# Interface mutations in a minibinder against a Caudoviricetes tail protein

The binder covers a surface where a helix lies beside an exposed β-strand and its flanking loops, mixing aromatic side chains with polar and charged ones. This surface belongs to a tail protein from unclassified Caudoviricetes.

Target sequence: MKLSDIQPESDLKQLLLSGGITEQIYARGERPSSSLPKEFIDIALNGSINRQTTDRGIYRCIVSLTINVALKANDSINTTRESILFKKVEDIIEGSGRFFTTPNNTVFYGKSITAGYSSTVINIGYNIY

The 63-residue minibinder pairs its first strand with the target's strand and rests its second helix alongside.

Starting binder sequence: QRTFSFRLDGAEQTPAVQRLRRRYAREFLREARRRGITDLDSIFRLAREYADRLEREYRRRFQ

The two are predicted to dock like this:
């Protein structure tokens, strides 16, 4: 496999779609400029695709996945929807055999990355054979 | 196994700010264990409460 054949953001998006995610998933550059749905996922390659010196694949990279859920009318966070979507994503990742949570996987809870939304970030490792 | 971290968007990542973030992460996990919380919905609710407390303390101390 050549390095130019590796499309980590597209590969993760297709995994999530085939796993049953119905929310909108935006890879780099796919995000609409003005109208966002109430719940959506951003996917972006974090850094570069690196050659491995181990037997865990030929290449490895990190893909950042951001779960975004619109704030409720009173500006409170909809934790029920966040946790449901997080669980769905986590189950699909753990069942894939090629995507995995990174060592020291961190769930980031931040102030709004996107105005009007709360966001949770997951860093996902990808072993590429 | 999950670990948790809290972000402060727009905050300078000084050692003092990093210590504050780590303290809230530790206190969140201690409280979750004390309450016996195991489901993701309850974990997310408690984490968001602690993220709000962290932001308020950050504003008081560093802005």
């Amino acid at each position: 496999m050549k390095l130019s054949d590796i499309q980590p953001e597209s590969d993760l998006k297709q995994l999530l779609l085939s796993g049953g995610i119905t929310e909108q998933i935006y890879a780099r550059g796919e995000r609409p400029s003005s109208s966002l749905p109430k719940e959506f996922i951003d996917i972006a390659l974090n850094g570069s695709i690196n050659r491995q010196t181990t037997d865990r694949g030929i290449y490895r990279c990190i893909v950042s996945l951001t779960i975004n859920v619109a704030l409720k009318a009173n500006d409170s966070i909809n934790t029920t929807r966040e946790s449901i979507l997080f669980k769905k994503v986590e189950d699909i990742i753990e069942g894939s055999g090629r995507f995995f949570t990174t060592p020291n996987n961190t769930v980031f809870y931040g102030k709004s990355i996107t105005a009007g939304y709360s966001s949770t970030v997951i860093n996902i490792g990808y072993n590429i054979y | 196994q999950r670990t948790f971290s809290f972000r402060l968007d727009g905050a300078e990542q000084t050692p003092a700010v990093q210590r504050l973030r780590r303290r809230y992460a530790r206190e969140f996990l201690r409280e979750a264990r004390r309450r016996g919380i195991t489901d993701l919905d309850s974990i997310f609710r408690l984490a968001r409460e602690y993220a709000d407390r962290l932001e308020r303390e950050y504003r008081r101390r560093f802005q």

All structures and binding effects here are computed, and none is measured by experiment. Each candidate adds one binder mutation to the reference, meaning the best design so far.

## The helix face and the N-terminal segment

The first candidate carries p.Phe44Ser in the second helix, where the phenylalanine lies against target Glu82, Ser83, Phe86, Tyr109 and Thr120. Predicted binding versus the reference is weaker. The candidate cannot be placed reliably on the target. A small, polar serine probably leaves the ring's space unfilled.

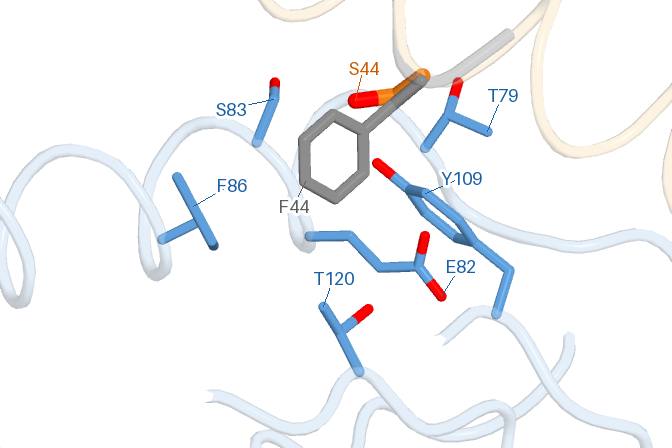
Binder p.Phe44Ser laid onto the earlier pose, with the old side chain gray, the new one orange and target Thr79, Glu82, Ser83, Phe86, Tyr109 and Thr120 blue. Throughout, dashed lines are the polar contacts of just the one model drawn; the description keeps to bonds found in a majority of the models.

Just before the binder's first strand, p.Arg2Glu replaces an arginine that leans on target Phe86 and forms a salt bridge with target Glu90. In comparison to the reference, this binder shows a predicted loss of affinity. Its bound arrangement is uncertain, but reversing the charge plausibly turns attraction to Glu90 into repulsion.

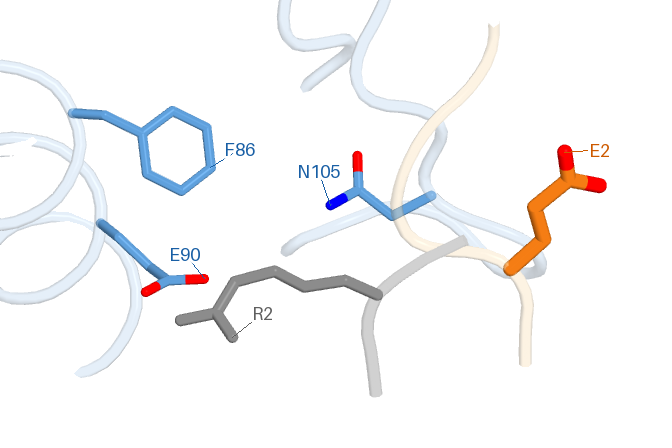
Binder p.Arg2Glu laid onto the earlier pose, with target Phe86, Glu90 and Asn105.

In the second helix, p.Asp41Leu replaces an aspartate that only grazes target Thr79, Thr80 and Ser83. The substitution enhances predicted affinity and is carried forward. Leucine settles against both threonines, whose methyl groups probably suit a nonpolar neighbour better than a carboxylate that prefers to stay in water.

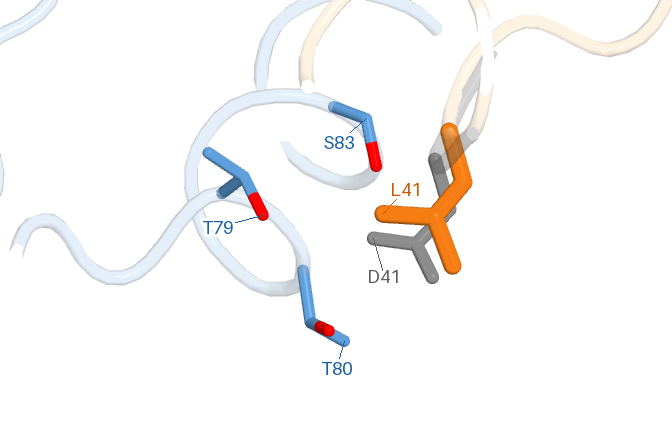
Binder p.Asp41Leu beside target Thr79, Thr80 and Ser83.

## Around the target's aromatic residues

The new reference is modelled with the strands aligned differently, so that binder Phe6, in the first strand, meets target Phe108 instead of Tyr109. The mutation p.Phe6Tyr adds a hydroxyl to this binder ring. Predicted binding versus the reference is far weaker, and no dependable complex emerges. The hydroxyl may lack room or a hydrogen-bond partner, either at the interface or within the binder.

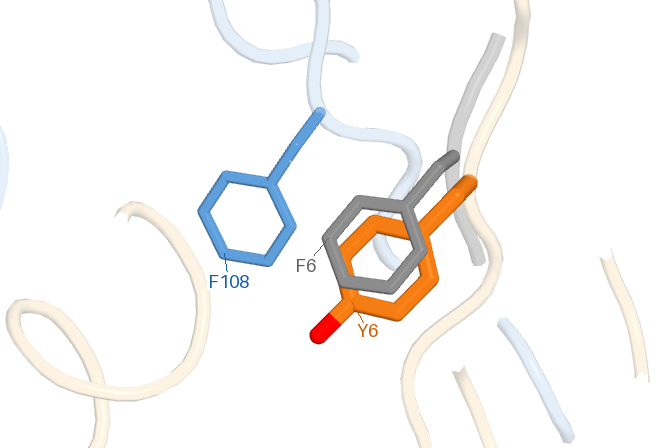
Binder p.Phe6Tyr beside target Phe108.

The next candidate carries p.Phe44Leu, replacing a ring that now contacts target Glu82, Ser83, Phe86, Phe108 and Thr120. Compared with the reference, it shows a large loss of predicted affinity. Its position on the target is unresolved. Leucine is hydrophobic but smaller and not flat, which suggests that nonpolar character alone is insufficient here.

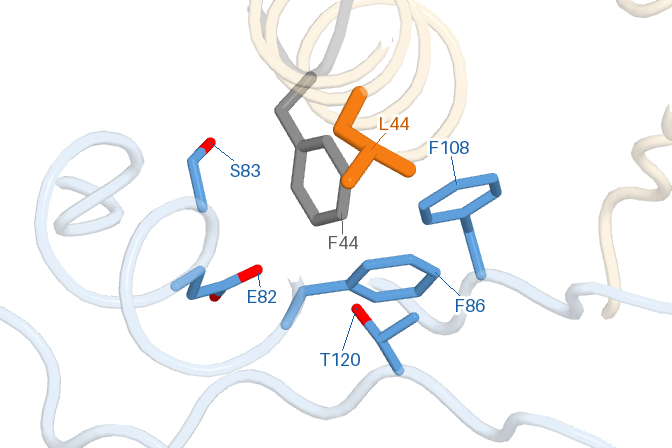
Binder p.Phe44Leu among target Glu82, Ser83, Phe86, Phe108 and Thr120.

With p.Phe44Ile, a β-branched side chain replaces the same ring among the same neighbours. The substitution greatly reduces predicted affinity and yields no trustworthy placement. Like leucine, isoleucine probably cannot reproduce the broad contact that a phenyl ring makes with the target's aromatic residues.

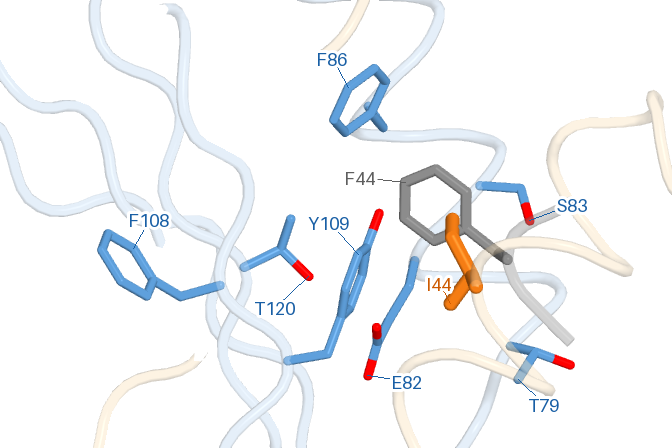
Binder p.Phe44Ile among target Thr79, Glu82, Ser83, Phe86, Phe108, Tyr109 and Thr120.

In the loop after the first strand, p.Arg7Tyr replaces an arginine that touches and hydrogen-bonds to target Tyr109 while pairing its backbone with target Phe108. Predicted binding versus the reference is stronger, and the candidate becomes the reference. Tyrosine keeps the backbone pairing and the packing but gives up the hydrogen bond to Tyr109. Contact between aromatic rings, from a less flexible side chain, may more than repay that loss.

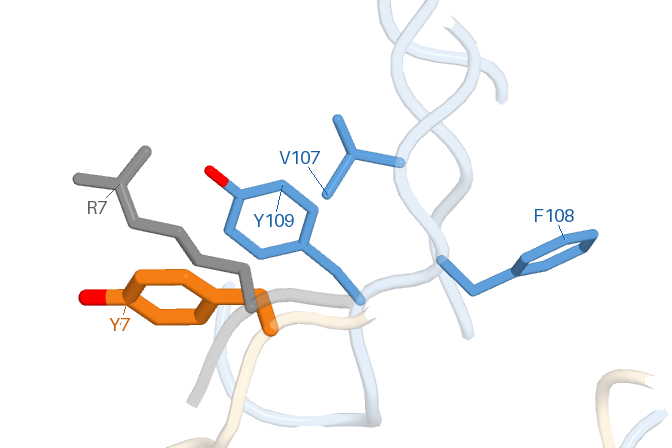
Binder p.Arg7Tyr beside target Val107, Phe108 and Tyr109.

The mutation p.Phe44Trp enlarges the helix ring that sits among target Glu82, Ser83, Phe86, Phe108 and Thr120. Relative to the reference, this binder shows a large loss of computed affinity. Its contacts cannot be assigned with confidence. Together with serine, leucine and isoleucine, the result points to a site closely matched to phenylalanine in both size and shape.

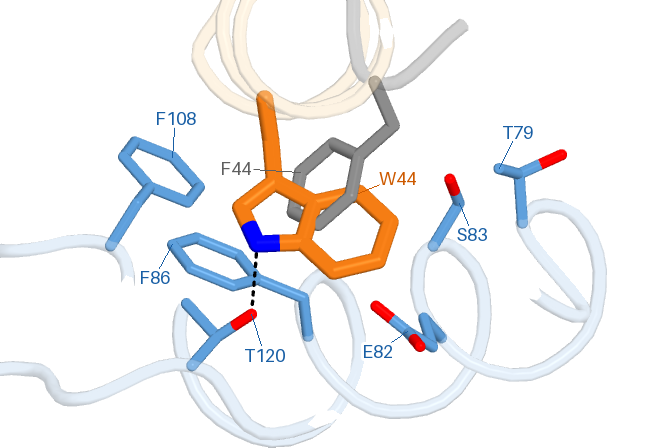
Binder p.Phe44Trp among target Thr79, Glu82, Ser83, Phe86, Phe108 and Thr120.

## Along the target helix

In the binder's second helix, p.Leu40His replaces a leucine resting on target Phe86 and Lys87. The substitution sharply reduces predicted affinity. Histidine reaches the same residues, while binder Arg2 loses its contact with target Phe86. A polar imidazole is probably a poor cover for a phenyl ring and the hydrocarbon part of a lysine.

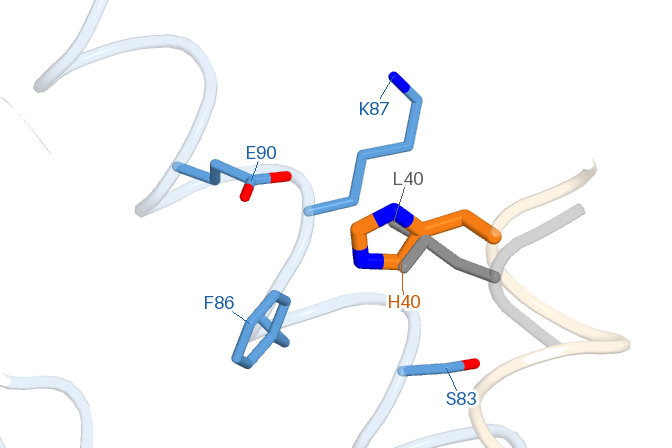
Binder p.Leu40His beside target Ser83, Phe86, Lys87 and Glu90.

The mutation p.Arg2Glu recurs, now in a binder containing Leu41 and Tyr7. Here the arginine touches target Phe86 and Glu90 and forms a salt bridge with the latter. Predicted binding versus the reference is far weaker, with no well-defined complex. Repulsion from Glu90 remains a likely explanation in both backgrounds.

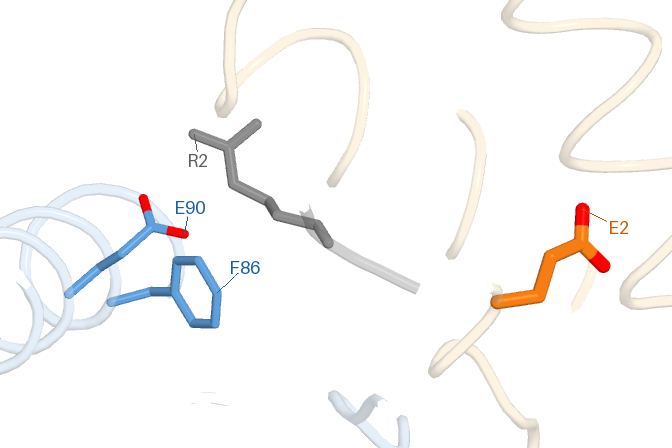
Binder p.Arg2Glu laid onto the earlier pose, with target Phe86 and Glu90.

In the second helix, p.Arg45Met removes the charge from a side chain in marginal contact with target Thr79 and Thr80. In comparison to the reference, the candidate shows a loss of predicted affinity. Methionine merely brushes target Thr79, which gains a contact with binder Leu41 and loses one with binder Arg48. These small shifts do not clearly explain the result.

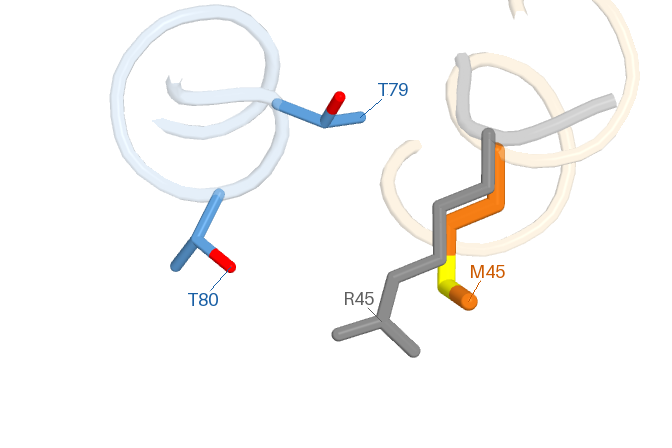
Binder p.Arg45Met near target Thr79 and Thr80.

## The paired strands and the adjoining loop

In the first strand, p.Phe4His replaces a ring lying against target Thr106 and Phe108. The substitution greatly reduces modelled affinity. Histidine instead touches and hydrogen-bonds to target Tyr109. Binder Leu41 and Arg45 also gain contact with target Thr79, and binder Arg48 gains a hydrogen bond to target Ser118. These additions apparently fail to offset the loss of a hydrophobic ring over the paired strands.

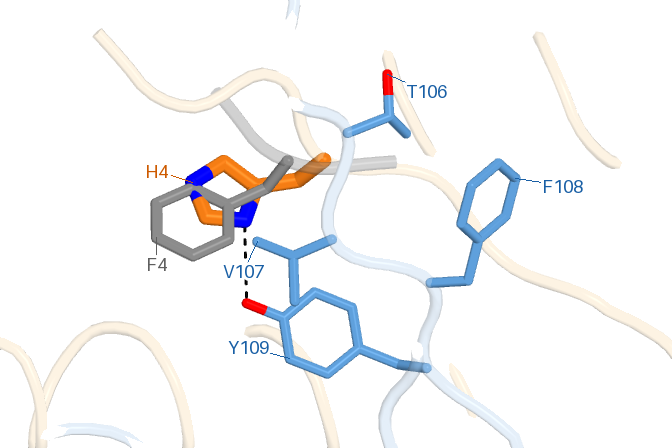
Binder p.Phe4His beside target Thr106, Val107, Phe108 and Tyr109.

The loop mutation p.Asp9Thr replaces an aspartate that hydrogen-bonds to the backbone of target Gly110, Lys111 and Ser112. The aspartate also lies against Gly110 and Ser112 and bonds to the serine side chain. Compared with the reference, this binder shows a predicted loss of affinity. Threonine retains only the packing with target Ser112, although binder Leu41 gains contact with target Thr79. A carboxylate is probably the better acceptor for this loop's backbone amides.

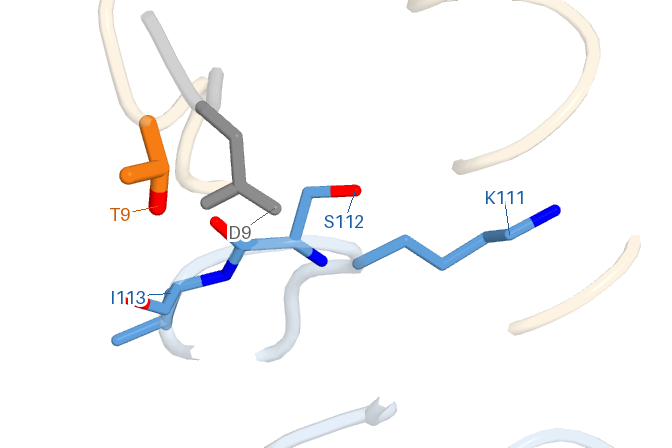
Binder p.Asp9Thr, with the old binder laid onto the new pose, near target Lys111, Ser112 and Ile113.

## The second helix and its neighbours

The mutation p.Ala51Leu lengthens a second-helix residue that has no consistent contact with the target. Predicted binding versus the reference is stronger, and the mutation is retained. Leucine reaches target Phe108, probably extending the hydrophobic interface across a gap that alanine is too short to span.

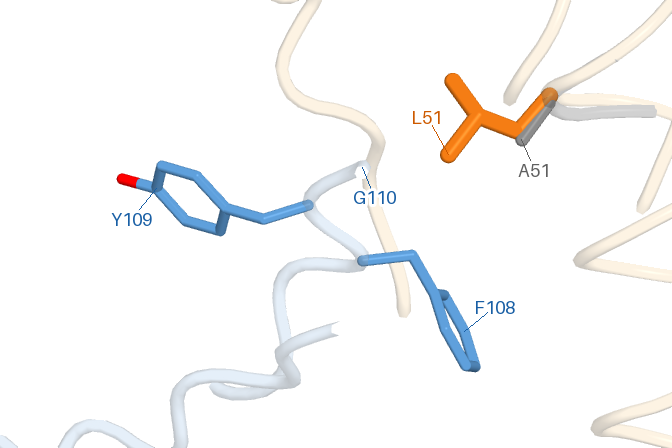
Binder p.Ala51Leu near target Phe108, Tyr109 and Gly110.

One helical turn away, p.Arg48Lys replaces an arginine that contacts target Ile77 and Thr79, forms a salt bridge with target Glu82 and hydrogen-bonds to the backbone of target Tyr109 and Ser119. The substitution enhances predicted affinity and joins the reference. Lysine keeps only the packing against Ile77 and Thr79. Binder Tyr7 moves from target Tyr109 to Lys111 and Ile113, and binder Leu41 from target Thr80 to Thr79. The lost polar contacts do not explain a gain, though a slimmer side chain may let neighbouring residues settle more favorably.

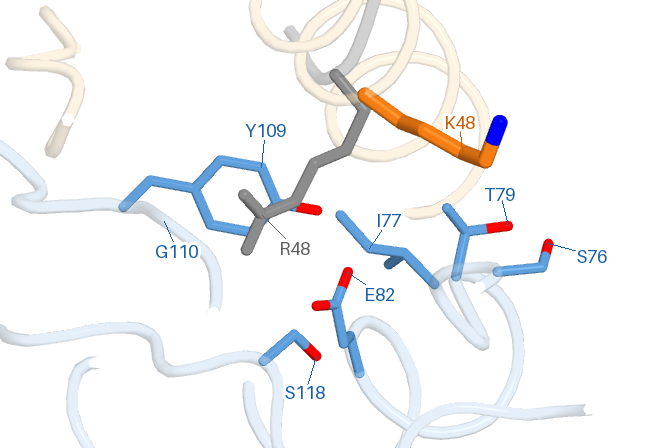
Binder p.Arg48Lys among target Ser76, Ile77, Thr79, Glu82, Tyr109, Gly110 and Ser118.

The next candidate carries p.Arg45Val, shortening a helix side chain that now rests on target Thr79. Relative to the reference, it shows a large loss of predicted affinity. Valine still touches Thr79, but binder Arg2 loses contact with target Phe86, and binder Phe4 with target Tyr109. Binder Tyr7 exchanges target Lys111 for Tyr109. Valine's low helix propensity may add to a cost of removing the arginine that methionine also seems to pay.

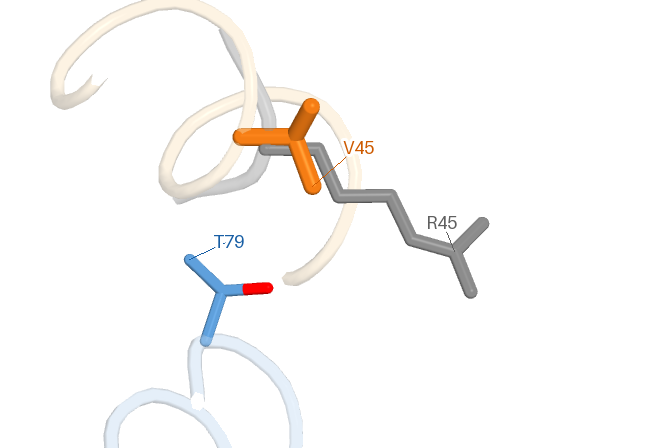
Binder p.Arg45Val beside target Thr79.

With p.Arg45Tyr, an aromatic ring replaces the same arginine against target Thr79. Predicted binding versus the reference is far weaker. The Thr79 contact persists, but the strand pairing shifts. Binder Thr3 loses its hydrogen bonds to target Thr106 and Val107, binder Ser5 pairs with target Thr106, and binder Phe4 moves from target Val107 to Thr106 and Phe108. Since methionine, valine and tyrosine all fall short, arginine's charge or affinity for water may matter, although its direct contacts do not show why.

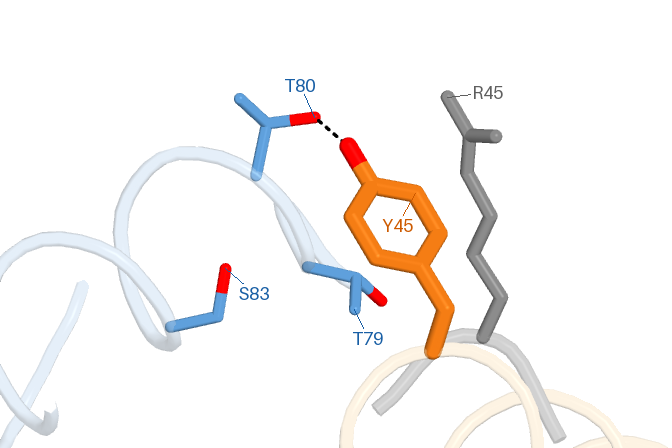
Binder p.Arg45Tyr beside target Thr79, Thr80 and Ser83.

## The loop beside the target strand

The mutation p.Tyr7Trp enlarges a binder residue that now touches target Phe108, Lys111 and Ile113 and pairs its backbone with target Tyr109. In comparison to the reference, the candidate shows a large loss of predicted affinity. Tryptophan keeps the pairing and the Phe108 contact, but trades Lys111 and Ile113 for target Tyr109, Gly110 and Ser119. Binder Arg2 and Ser5 gain contacts with target Val107 and Phe108 respectively, and binder Thr3 pairs with target Asn105. The bulkier ring may not fit where tyrosine sits, and the added contacts apparently do not compensate.

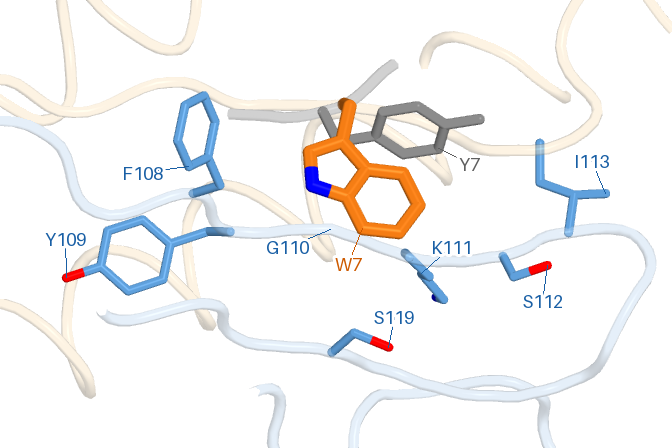
Binder p.Tyr7Trp among target Phe108, Tyr109, Gly110, Lys111, Ser112, Ile113 and Ser119.

## The interface as a whole

The best design combines p.Asp41Leu, p.Arg7Tyr, p.Ala51Leu and p.Arg48Lys. It is predicted to bind far better than the starting design, and its interface is modelled with confidence.

Final binder sequence: QRTFSFYLDGAEQTPAVQRLRRRYAREFLREARRRGITDLLSIFRLAKEYLDRLEREYRRRFQ

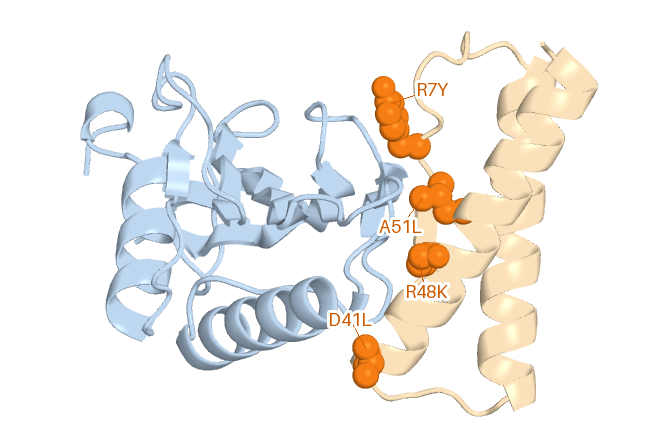
The final complex, with the target pale blue, the binder pale orange and the side chains that differ from the start as orange spheres.

The predictions favor a binder whose backbone at positions 3, 5 and 7 pairs with target Val107 and Tyr109, while its helix covers the hydrophobic surface around target Phe86 and Tyr109. Phenylalanine is preferred at binder positions 4, 6 and especially 44, where smaller, aliphatic and larger replacements all fare worse. Leucine suits binder position 40 against target Phe86 and Lys87, position 41 against target Thr79 and Ser83, and position 51 against target Tyr109 and Gly110. At binder position 7, tyrosine is favored over both arginine and tryptophan.

Around this core, the predictions favor binder Arg2 opposite target Glu90, binder Asp9 beside target Ser112, and binder Arg45 and Lys48 near target Thr79. They argue against a negative charge at binder position 2, histidine at 4 or 40, an added hydroxyl at 6, threonine at 9 and the uncharged replacements tried at 45.